This site asks a binder to cover a long, largely helical surface where oily side chains lie among charged and polar ones. The target is a bacterial HTH arsR-type domain-containing protein. All structures and outcomes here are computed predictions, plausible but unverified by measurement.

Target sequence: MTKKIAKSSKQTKEIYQRNAEIYKLLANPIRLEILDILKDREVSLDELSERVGIRKPNTSQHLAILRYLKVVTVRKEGQKAFYKIVDKRITEPSKILQKLWGNKSF

Starting binder, 88 residues: GEEELRRLVRAFARSSVEVYRILLPPSLGEFREVKRRESGEATPEDVEAFEAFQARTFRRSFLEQIAGAPEEVRRQFVAAMEEFMAEQ

The two are predicted to dock like this:
């Protein structure tokens, strides 16, 4: 197996890389807020930008990362893009972590 | 107190395992598809290695979120995560 990994495609290595970094990339407060907004329904880029309070190019960059991580999907309708979280439970560890840090038990 | 902390650590571990279980199937599907195109069907050994790597990686990633916690808390997290991973 290890010897055949050297012949693995760029696509195979990319799967390993993406999965190795998923929670590091999800730890961003803006991306967590986007995911929280998406828990209720599909939301357009314009609405996400407005609710998060940052400009559309920056919002789009965060959404590109979330799509790369495969935690959101996009649906095109004309020139509008609508985003959906793949499973709302993805935000649960972060919510519990907030309670851990909020206790300051450490 | 300490009971609340233990409860939260276990809840964090359980939710982390749930996210792992949500994300693994589509990632495994992508892996199998790439393997099919390049070298034929993924072997059972290929799948086992991929799943083992993913489990270790997810555990490490979540553990890093509490890197500042006392060692005992981090040990409790690892033990709970192993428990919940085995519940399948």
């Amino acid at each position: 197996m290890t010897k055949k990994i050297a012949k693995s495609s760029k696509q195979t290595k990319e799967i390993y890389q993406r999965n190795a970094e998923i929670y590091k990339l999800l730890a961003n407060p803006i991306r967590l807020e986007i995911l929280d907004i998406l828990k209720d329904r599909e939301v357009s880029l314009d609405e996400l930008s407005e609710r998060v309070g940052i400009r559309k190019p920056n919002t789009s960059q965060h959404l590109a990362i979330l799509r790369y991580l495969k935690v959101v999907t996009v649906r095109k309708e004309g020139q509008k893009a609508f985003y959906k979280i793949v499973d709302k439970r993805i935000t649960e560890p972060s919510k519990i972590l907030q309670k851990l840090w909020g206790n300051k038990s450490f | 107190g300490e009971e609340e902390l233990r409860r939260l650590v276990r809840a964090f571990a359980r939710s982390s395992v749930e996210v792992y279980r949500i994300l693994l199937p589509p990632s495994l599907g992508e892996f199998r598809e790439v393997k099919r195109r390049e070298s034929g069907e993924a072997t059972p050994e290929d799948v086992e290695a991929f799943e083992a790597f993913q489990a270790r990686t997810f555990r490490r990633s979540f553990l890093e979120q509490i890197a500042g916690a006392p060692e005992e808390v981090r040990r409790q997290f690892v033990a709970a995560m192993e428990e919940f991973m085995a519940e399948q």

Each round makes replacements in the running best, initially the starting binder. Residues belong to the binder unless marked as the target's.

## Round 1

Is there any binding benefit from glycine 29 to proline, phenylalanine 31 to tyrosine, valine 34 to isoleucine and phenylalanine 77 to alanine?

Prediction: None; the set is a large liability. The binder shifts, positions 31 and 34 in helix 1 leave target Thr12 and Gln11, and Glu30 loses its salt bridge to target Arg18. Proline may distort the helix, but its effect is not isolated.

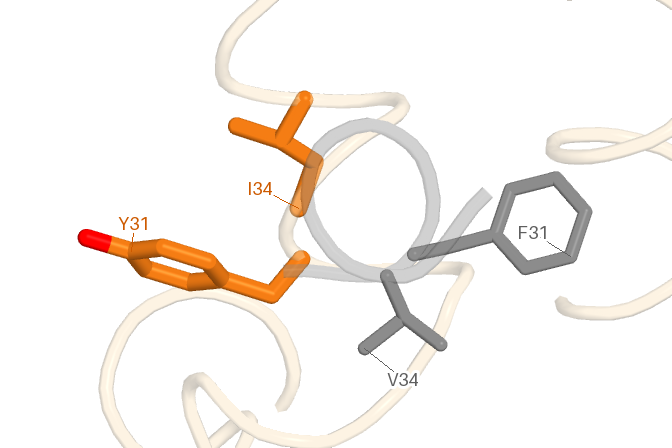
Valine 34 to isoleucine and phenylalanine 31 to tyrosine, with the old binder overlaid on the new pose: old side chains are gray, new ones orange, and target residues, otherwise blue, too distant to draw. Throughout, dashed lines are the polar contacts of just the one model drawn; some don't hold up in repeat predictions, and the text doesn't count them.

## Round 2

Does phenylalanine 31 to leucine make a stronger binder than the running best, or a weaker one?

Prediction: A stronger binder, which becomes the running best. Phenylalanine rests against target Thr12, whereas leucine only grazes target Thr12, Ile15 and Tyr16. A smaller hydrophobic side chain may fit more easily, though the contacts alone do not explain the gain.

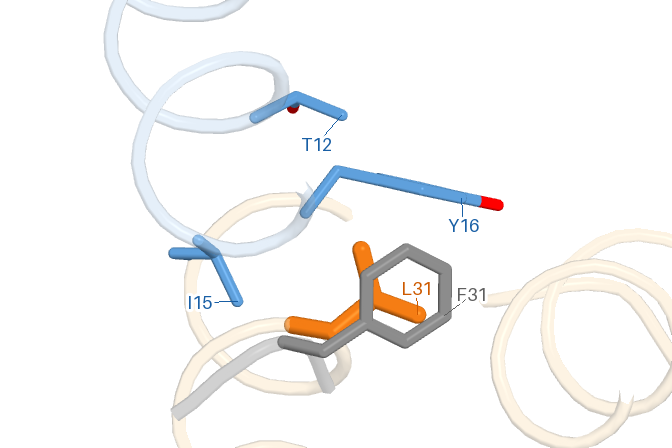
Phenylalanine 31 to leucine, with target Thr12, Ile15 and Tyr16.

## Round 3

Where do isoleucine 22 to histidine, serine 27 to histidine, glutamate 38 to asparagine and phenylalanine 50 to tryptophan together belong: stronger binder, weaker binder or no change?

Prediction: Much weaker binder. The pose moves, separating position 22 from target Asp87 and Arg89, position 38 from target Ser8 and Ser9, and position 50 from target Ile15 and Tyr16. Helices 1 and 2 both lose contact, and no single replacement can be blamed.

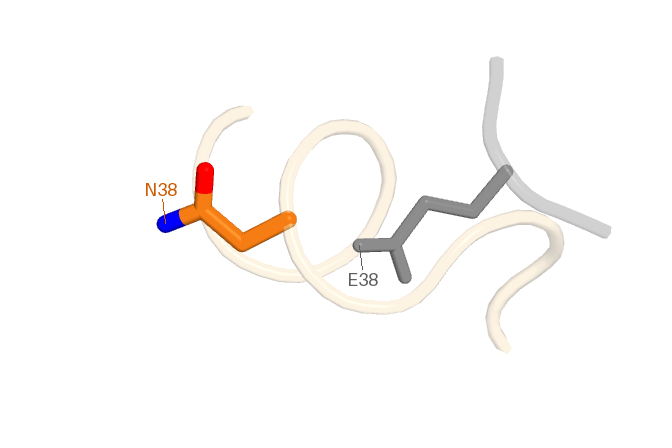
Glutamate 38 to asparagine, with the old binder overlaid on the new pose and no target residue near enough to draw.

## Round 4

Would I regret ordering lysine 35 to leucine?

Prediction: Probably; modelled binding gets far worse. This helix 1 lysine only brushes target Thr12, yet the variant cannot be placed reliably on the target. So light a contact does not explain the loss.

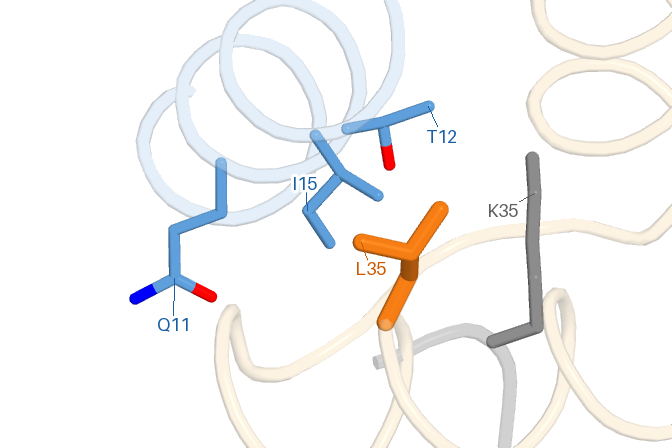
Lysine 35 to leucine, overlaid on the earlier pose, with target Gln11, Thr12 and Ile15.

## Round 5

Does binding benefit from aspartate 46 to asparagine?

Prediction: No, it suffers greatly. Asp46 in helix 2 hardly reaches target Tyr16, and the variant has no dependable binding position. The two side chains are similar in size, so the charge may matter, but the contacts do not show how.

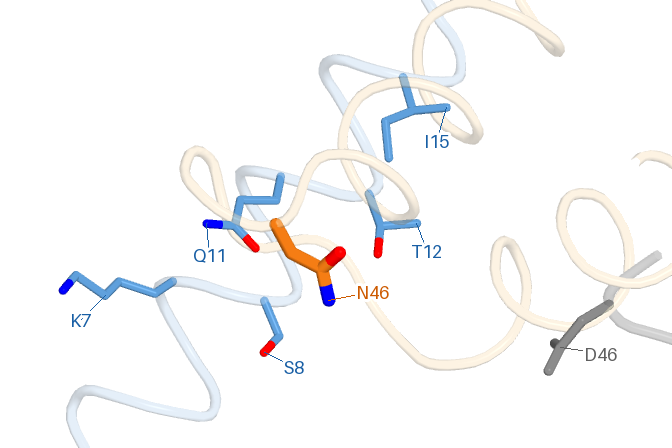
Aspartate 46 to asparagine, overlaid on the earlier pose, with target Lys7, Ser8, Gln11, Thr12 and Ile15.

## Round 6

Which better describes serine 27 to lysine: a stronger binder or a weaker one?

Prediction: A weaker one. The helix 1 serine skims target Ile15, Arg18 and Asn19. Lysine hydrogen-bonds to target Asn19, but Gln54 loses its bond to that residue and Arg37 its bond to target Gln11. The new interaction may cost more than it supplies.

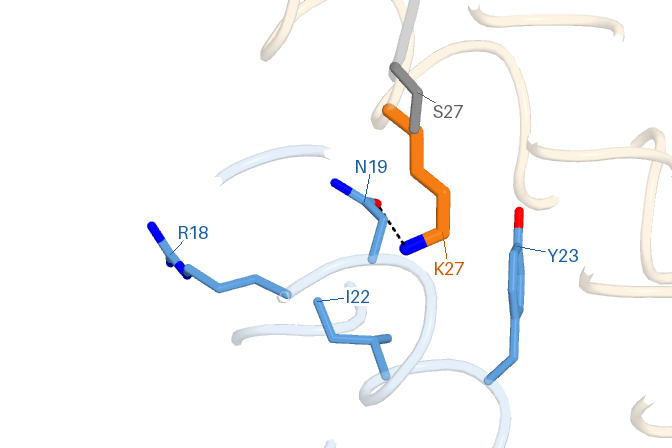
Serine 27 to lysine, with target Arg18, Asn19, Ile22 and Tyr23.

## Round 7

Which bin fits serine 15 to alanine, proline 25 to alanine, proline 26 to glutamine and glutamate 87 to glutamine: stronger, weaker or unchanged?

Prediction: Stronger, and all four join Leu31 in the running best. Where proline had no steady contact, Gln26 lies against target Lys70 and hydrogen-bonds to its backbone. Ala15 keeps serine's contacts with target Glu92 and Pro93, while positions 25 and 87 stay off the interface. Glu18 now rests on target Arg89, and Phe77 on target Leu100. Removing prolines may also steady helix 1, but the credit belongs to the set.

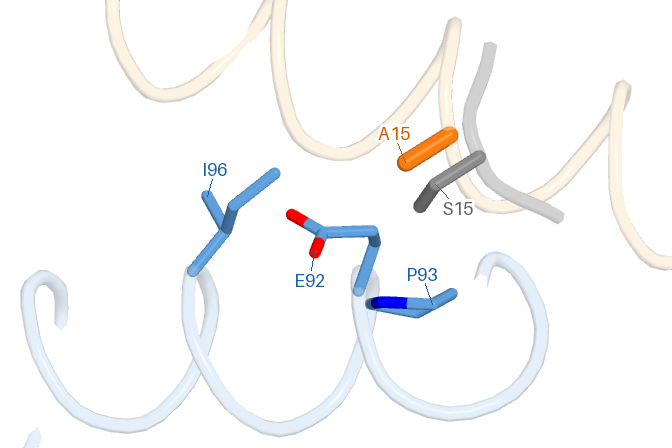
Serine 15 to alanine, with target Glu92, Pro93 and Ile96.

## Round 8

Is glutamate 30 to phenylalanine an order I would regret?

Prediction: Probably; expected binding falls sharply. Glu30 in helix 1 touches target Ile15 and Lys70 and forms a salt bridge with target Arg18. Phenylalanine still meets target Ile15 and Arg18, but packing seems a poor substitute for charge pairing at this basic patch.

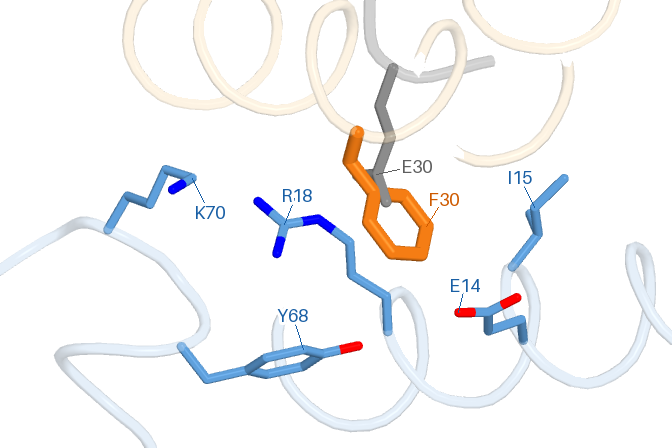
Glutamate 30 to phenylalanine, with target Ile15, Arg18 and Lys70.

## Round 9

Is anything gained from leucine 23 to tryptophan, glutamate 38 to asparagine, phenylalanine 50 to arginine and glutamine 54 to leucine?

Prediction: No, together they are a major liability. Tryptophan reaches further, to target Leu26, Val71 and Ile90. However, Arg50 gives up phenylalanine's contacts with target Ile15 and Asn19, and Leu54 cannot make glutamine's hydrogen bond to target Asn19. These helix 2 losses may outweigh the added packing.

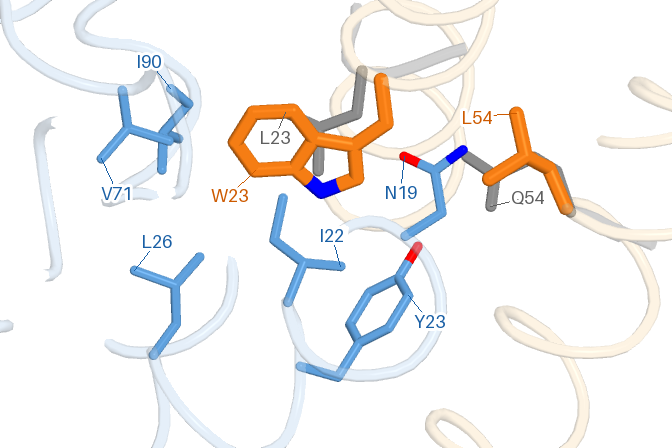
Leucine 23 to tryptophan and glutamine 54 to leucine, with target Asn19, Ile22, Tyr23, Leu26, Val71 and Ile90.

## Round 10

Is the alanine 49 to isoleucine variant stronger or weaker than the running best?

Prediction: Neither; it is expected to bind about equally and is not kept. The helix 2 alanine grazes target Tyr16, while isoleucine reaches target Met1 and Lys4. Glu45 gains a salt bridge to that lysine, but Phe50 loses contact with target Asn19, perhaps offsetting the gains.

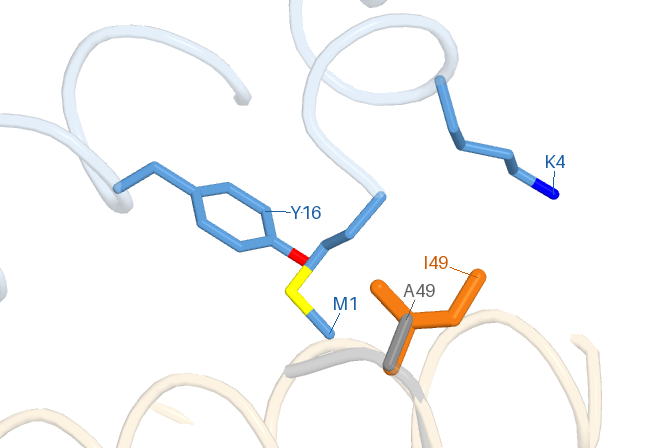
Alanine 49 to isoleucine, with target Met1, Lys4 and Tyr16.

## Round 11

How would you sort leucine 23 to phenylalanine, leucine 31 to phenylalanine, phenylalanine 53 to leucine and arginine 75 to glutamate: stronger, weaker or no change?

Prediction: No appreciable change, so the running best stands. Phe23 adds contacts with target Leu26, Val71 and Ile90, and position 31 trades target Ile15 for Thr12. In helix 2, the smaller Leu53 keeps target Tyr16 but loses target Asn19 and Ala20. Gains and losses may cancel.

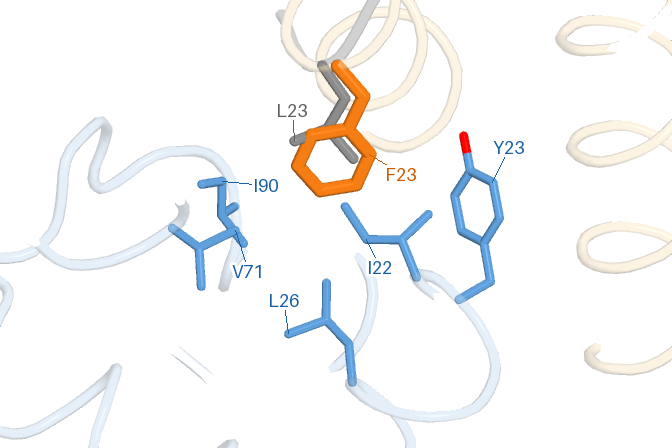
Leucine 23 to phenylalanine, with target Ile22, Tyr23, Leu26, Val71 and Ile90.

## Round 12

Would I regret combining glutamate 30 to phenylalanine, leucine 31 to phenylalanine, phenylalanine 58 to leucine and phenylalanine 77 to tyrosine?

Prediction: Probably; computed binding is far worse. The salt bridge to target Arg18 disappears, position 58 leaves target Tyr23, and position 77 in helix 3 leaves target Leu100 and Trp101. Phe30 was already damaging alone, so the others' share is uncertain.

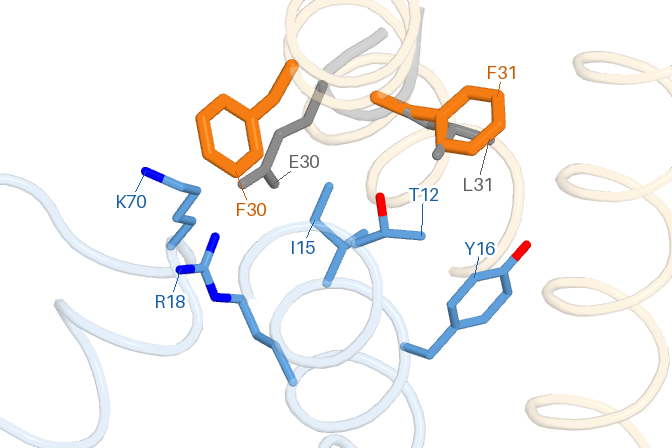
Glutamate 30 and leucine 31 each to phenylalanine, with target Thr12, Ile15, Tyr16, Arg18 and Lys70.

## Round 13

Is there a binding benefit from phenylalanine 12 to leucine, glutamate 38 to histidine, glutamine 65 to lysine and proline 70 to phenylalanine?

Prediction: None; the penalty is large. In the running best, Phe12 in helix 1 covers target Pro93, Ile96 and Leu97, and the loop residue Pro70 meets target Phe106. Disturbing this hydrophobic packing may matter, but the variant's placement is too uncertain to reveal new contacts.

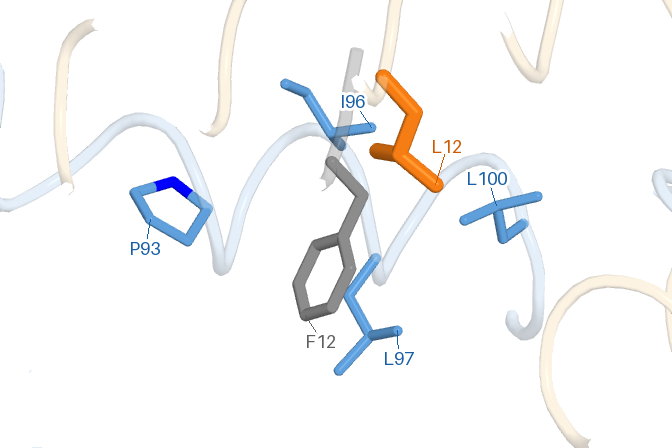
Phenylalanine 12 to leucine, overlaid on the earlier pose, with target Pro93, Ile96, Leu97 and Leu100.

## Round 14

Does leucine 31 to aspartate give a stronger binder or a weaker one?

Prediction: A far weaker one. Leucine sits against target Ile15, whereas aspartate only skims target Thr12 and Ile15. A carboxylate is costly to shield from water, and this nonpolar neighbor probably offers little in return.

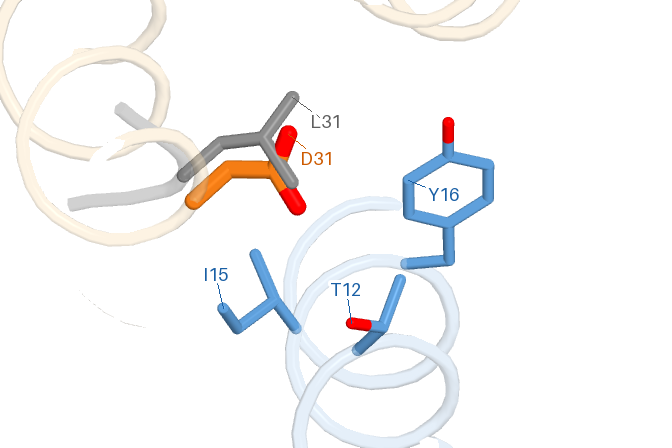
Leucine 31 to aspartate, with target Thr12, Ile15 and Tyr16.

## Round 15

Stronger, weaker or unchanged: where do glutamate 18 to arginine, glutamate 30 to valine, glutamate 38 to aspartate and phenylalanine 53 to glutamate fall?

Prediction: Weaker. Positions 18 and 30 lose their salt bridges to target Arg89 and Arg18, respectively, and Glu53 retains only target Tyr16. Lost charge pairing and packing plausibly both contribute.

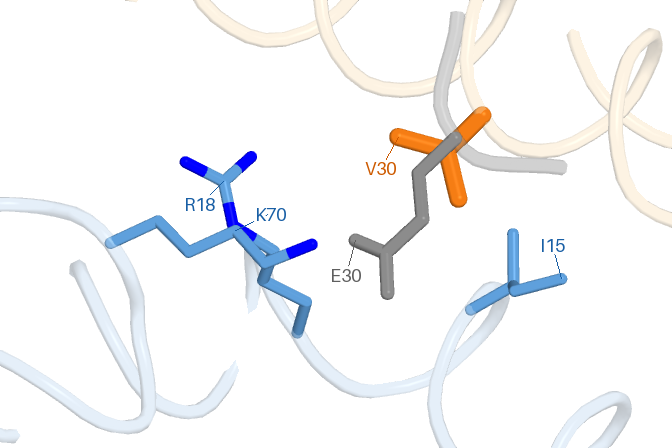
Glutamate 30 to valine, with target Ile15, Arg18 and Lys70.

## Round 16

Would I regret ordering alanine 11 to glutamate, leucine 23 to phenylalanine, glutamate 38 to alanine and threonine 57 to methionine?

Prediction: Not really; modelled binding is about the same, and the running best stays. Position 11 still meets target Ile96, position 57 keeps target Ala20 and Tyr23, and position 38 remains peripheral. Phe23 again reaches target Leu26, Val71 and Ile90, without a net gain for the set.

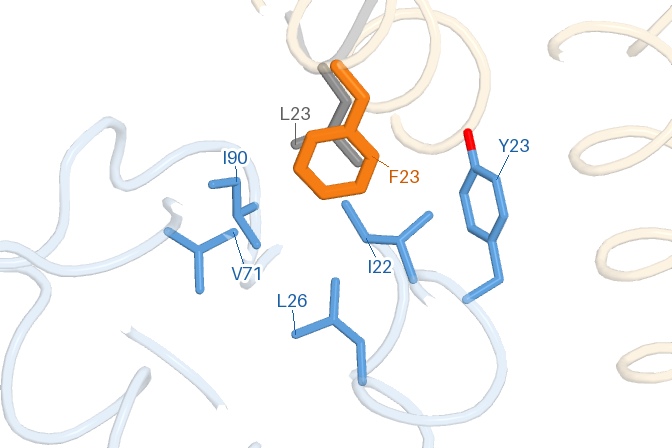
Leucine 23 to phenylalanine, with target Ile22, Tyr23, Leu26, Val71 and Ile90.

## Round 17

Does binding gain from leucine 8 to threonine, isoleucine 22 to lysine, phenylalanine 50 to valine and glutamine 65 to valine?

Prediction: No, it loses heavily. The binder shifts, Thr8 loses target Lys99, and Val50 keeps only target Tyr16, although Val65 finds target Leu26 and Ala27. Lys22 brings a positive charge beside target Arg89, probably repelling it, and Glu18's salt bridge to that arginine is lost.

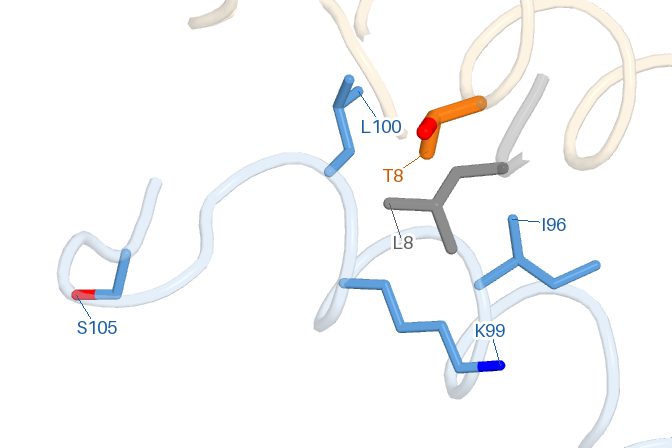
Leucine 8 to threonine, with target Ile96, Lys99, Leu100 and Ser105.

## What this target wants

The overall best is the round 7 design, carrying Ala15, Ala25, Gln26, Leu31 and Gln87. It is predicted to bind far better than the start, with a confidently modelled interface.

Final sequence: GEEELRRLVRAFARASVEVYRILLAQSLGELREVKRRESGEATPEDVEAFEAFQARTFRRSFLEQIAGAPEEVRRQFVAAMEEFMAQQ

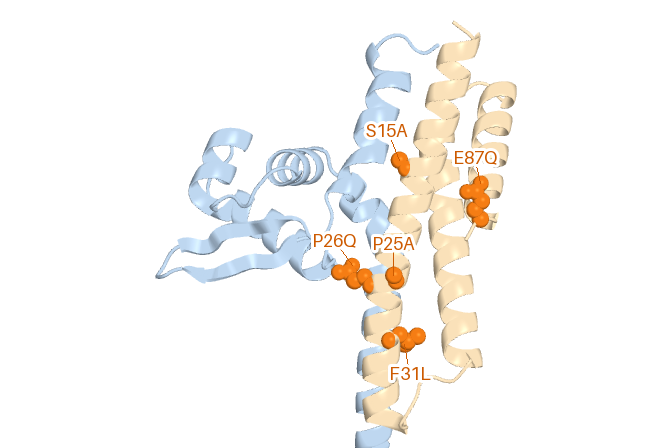
The final complex, with the target pale blue, the binder pale orange and side chains that differ from the start as orange spheres.

The predictions favor hydrophobic coverage along the site. Leu8, Phe12 and Phe77 cover the target's stretch from Pro93 to Trp101, Leu23 and Phe58 meet target Tyr23, and the rings of Phe50 and Phe53 lie around target Tyr16 and Asn19. These positions were changed only in groups, so their individual needs are inferred. The evidence is more direct at position 31, beside target Ile15, where leucine is favored over both phenylalanine and aspartate.

They also favor matched polar partners: above all Glu30 with target Arg18, and more tentatively Glu18 with target Arg89, Gln54 with target Asn19, and Gln26 with the backbone of target Lys70. Lys35 and Asp46 are worth retaining despite their faint contacts.

The predictions argue against lysine at position 27 and, less certainly, positive charge beside target Arg89 or prolines in the middle of helix 1. Larger side chains at positions 23 and 49 add contacts, but no design containing them is predicted to bind better.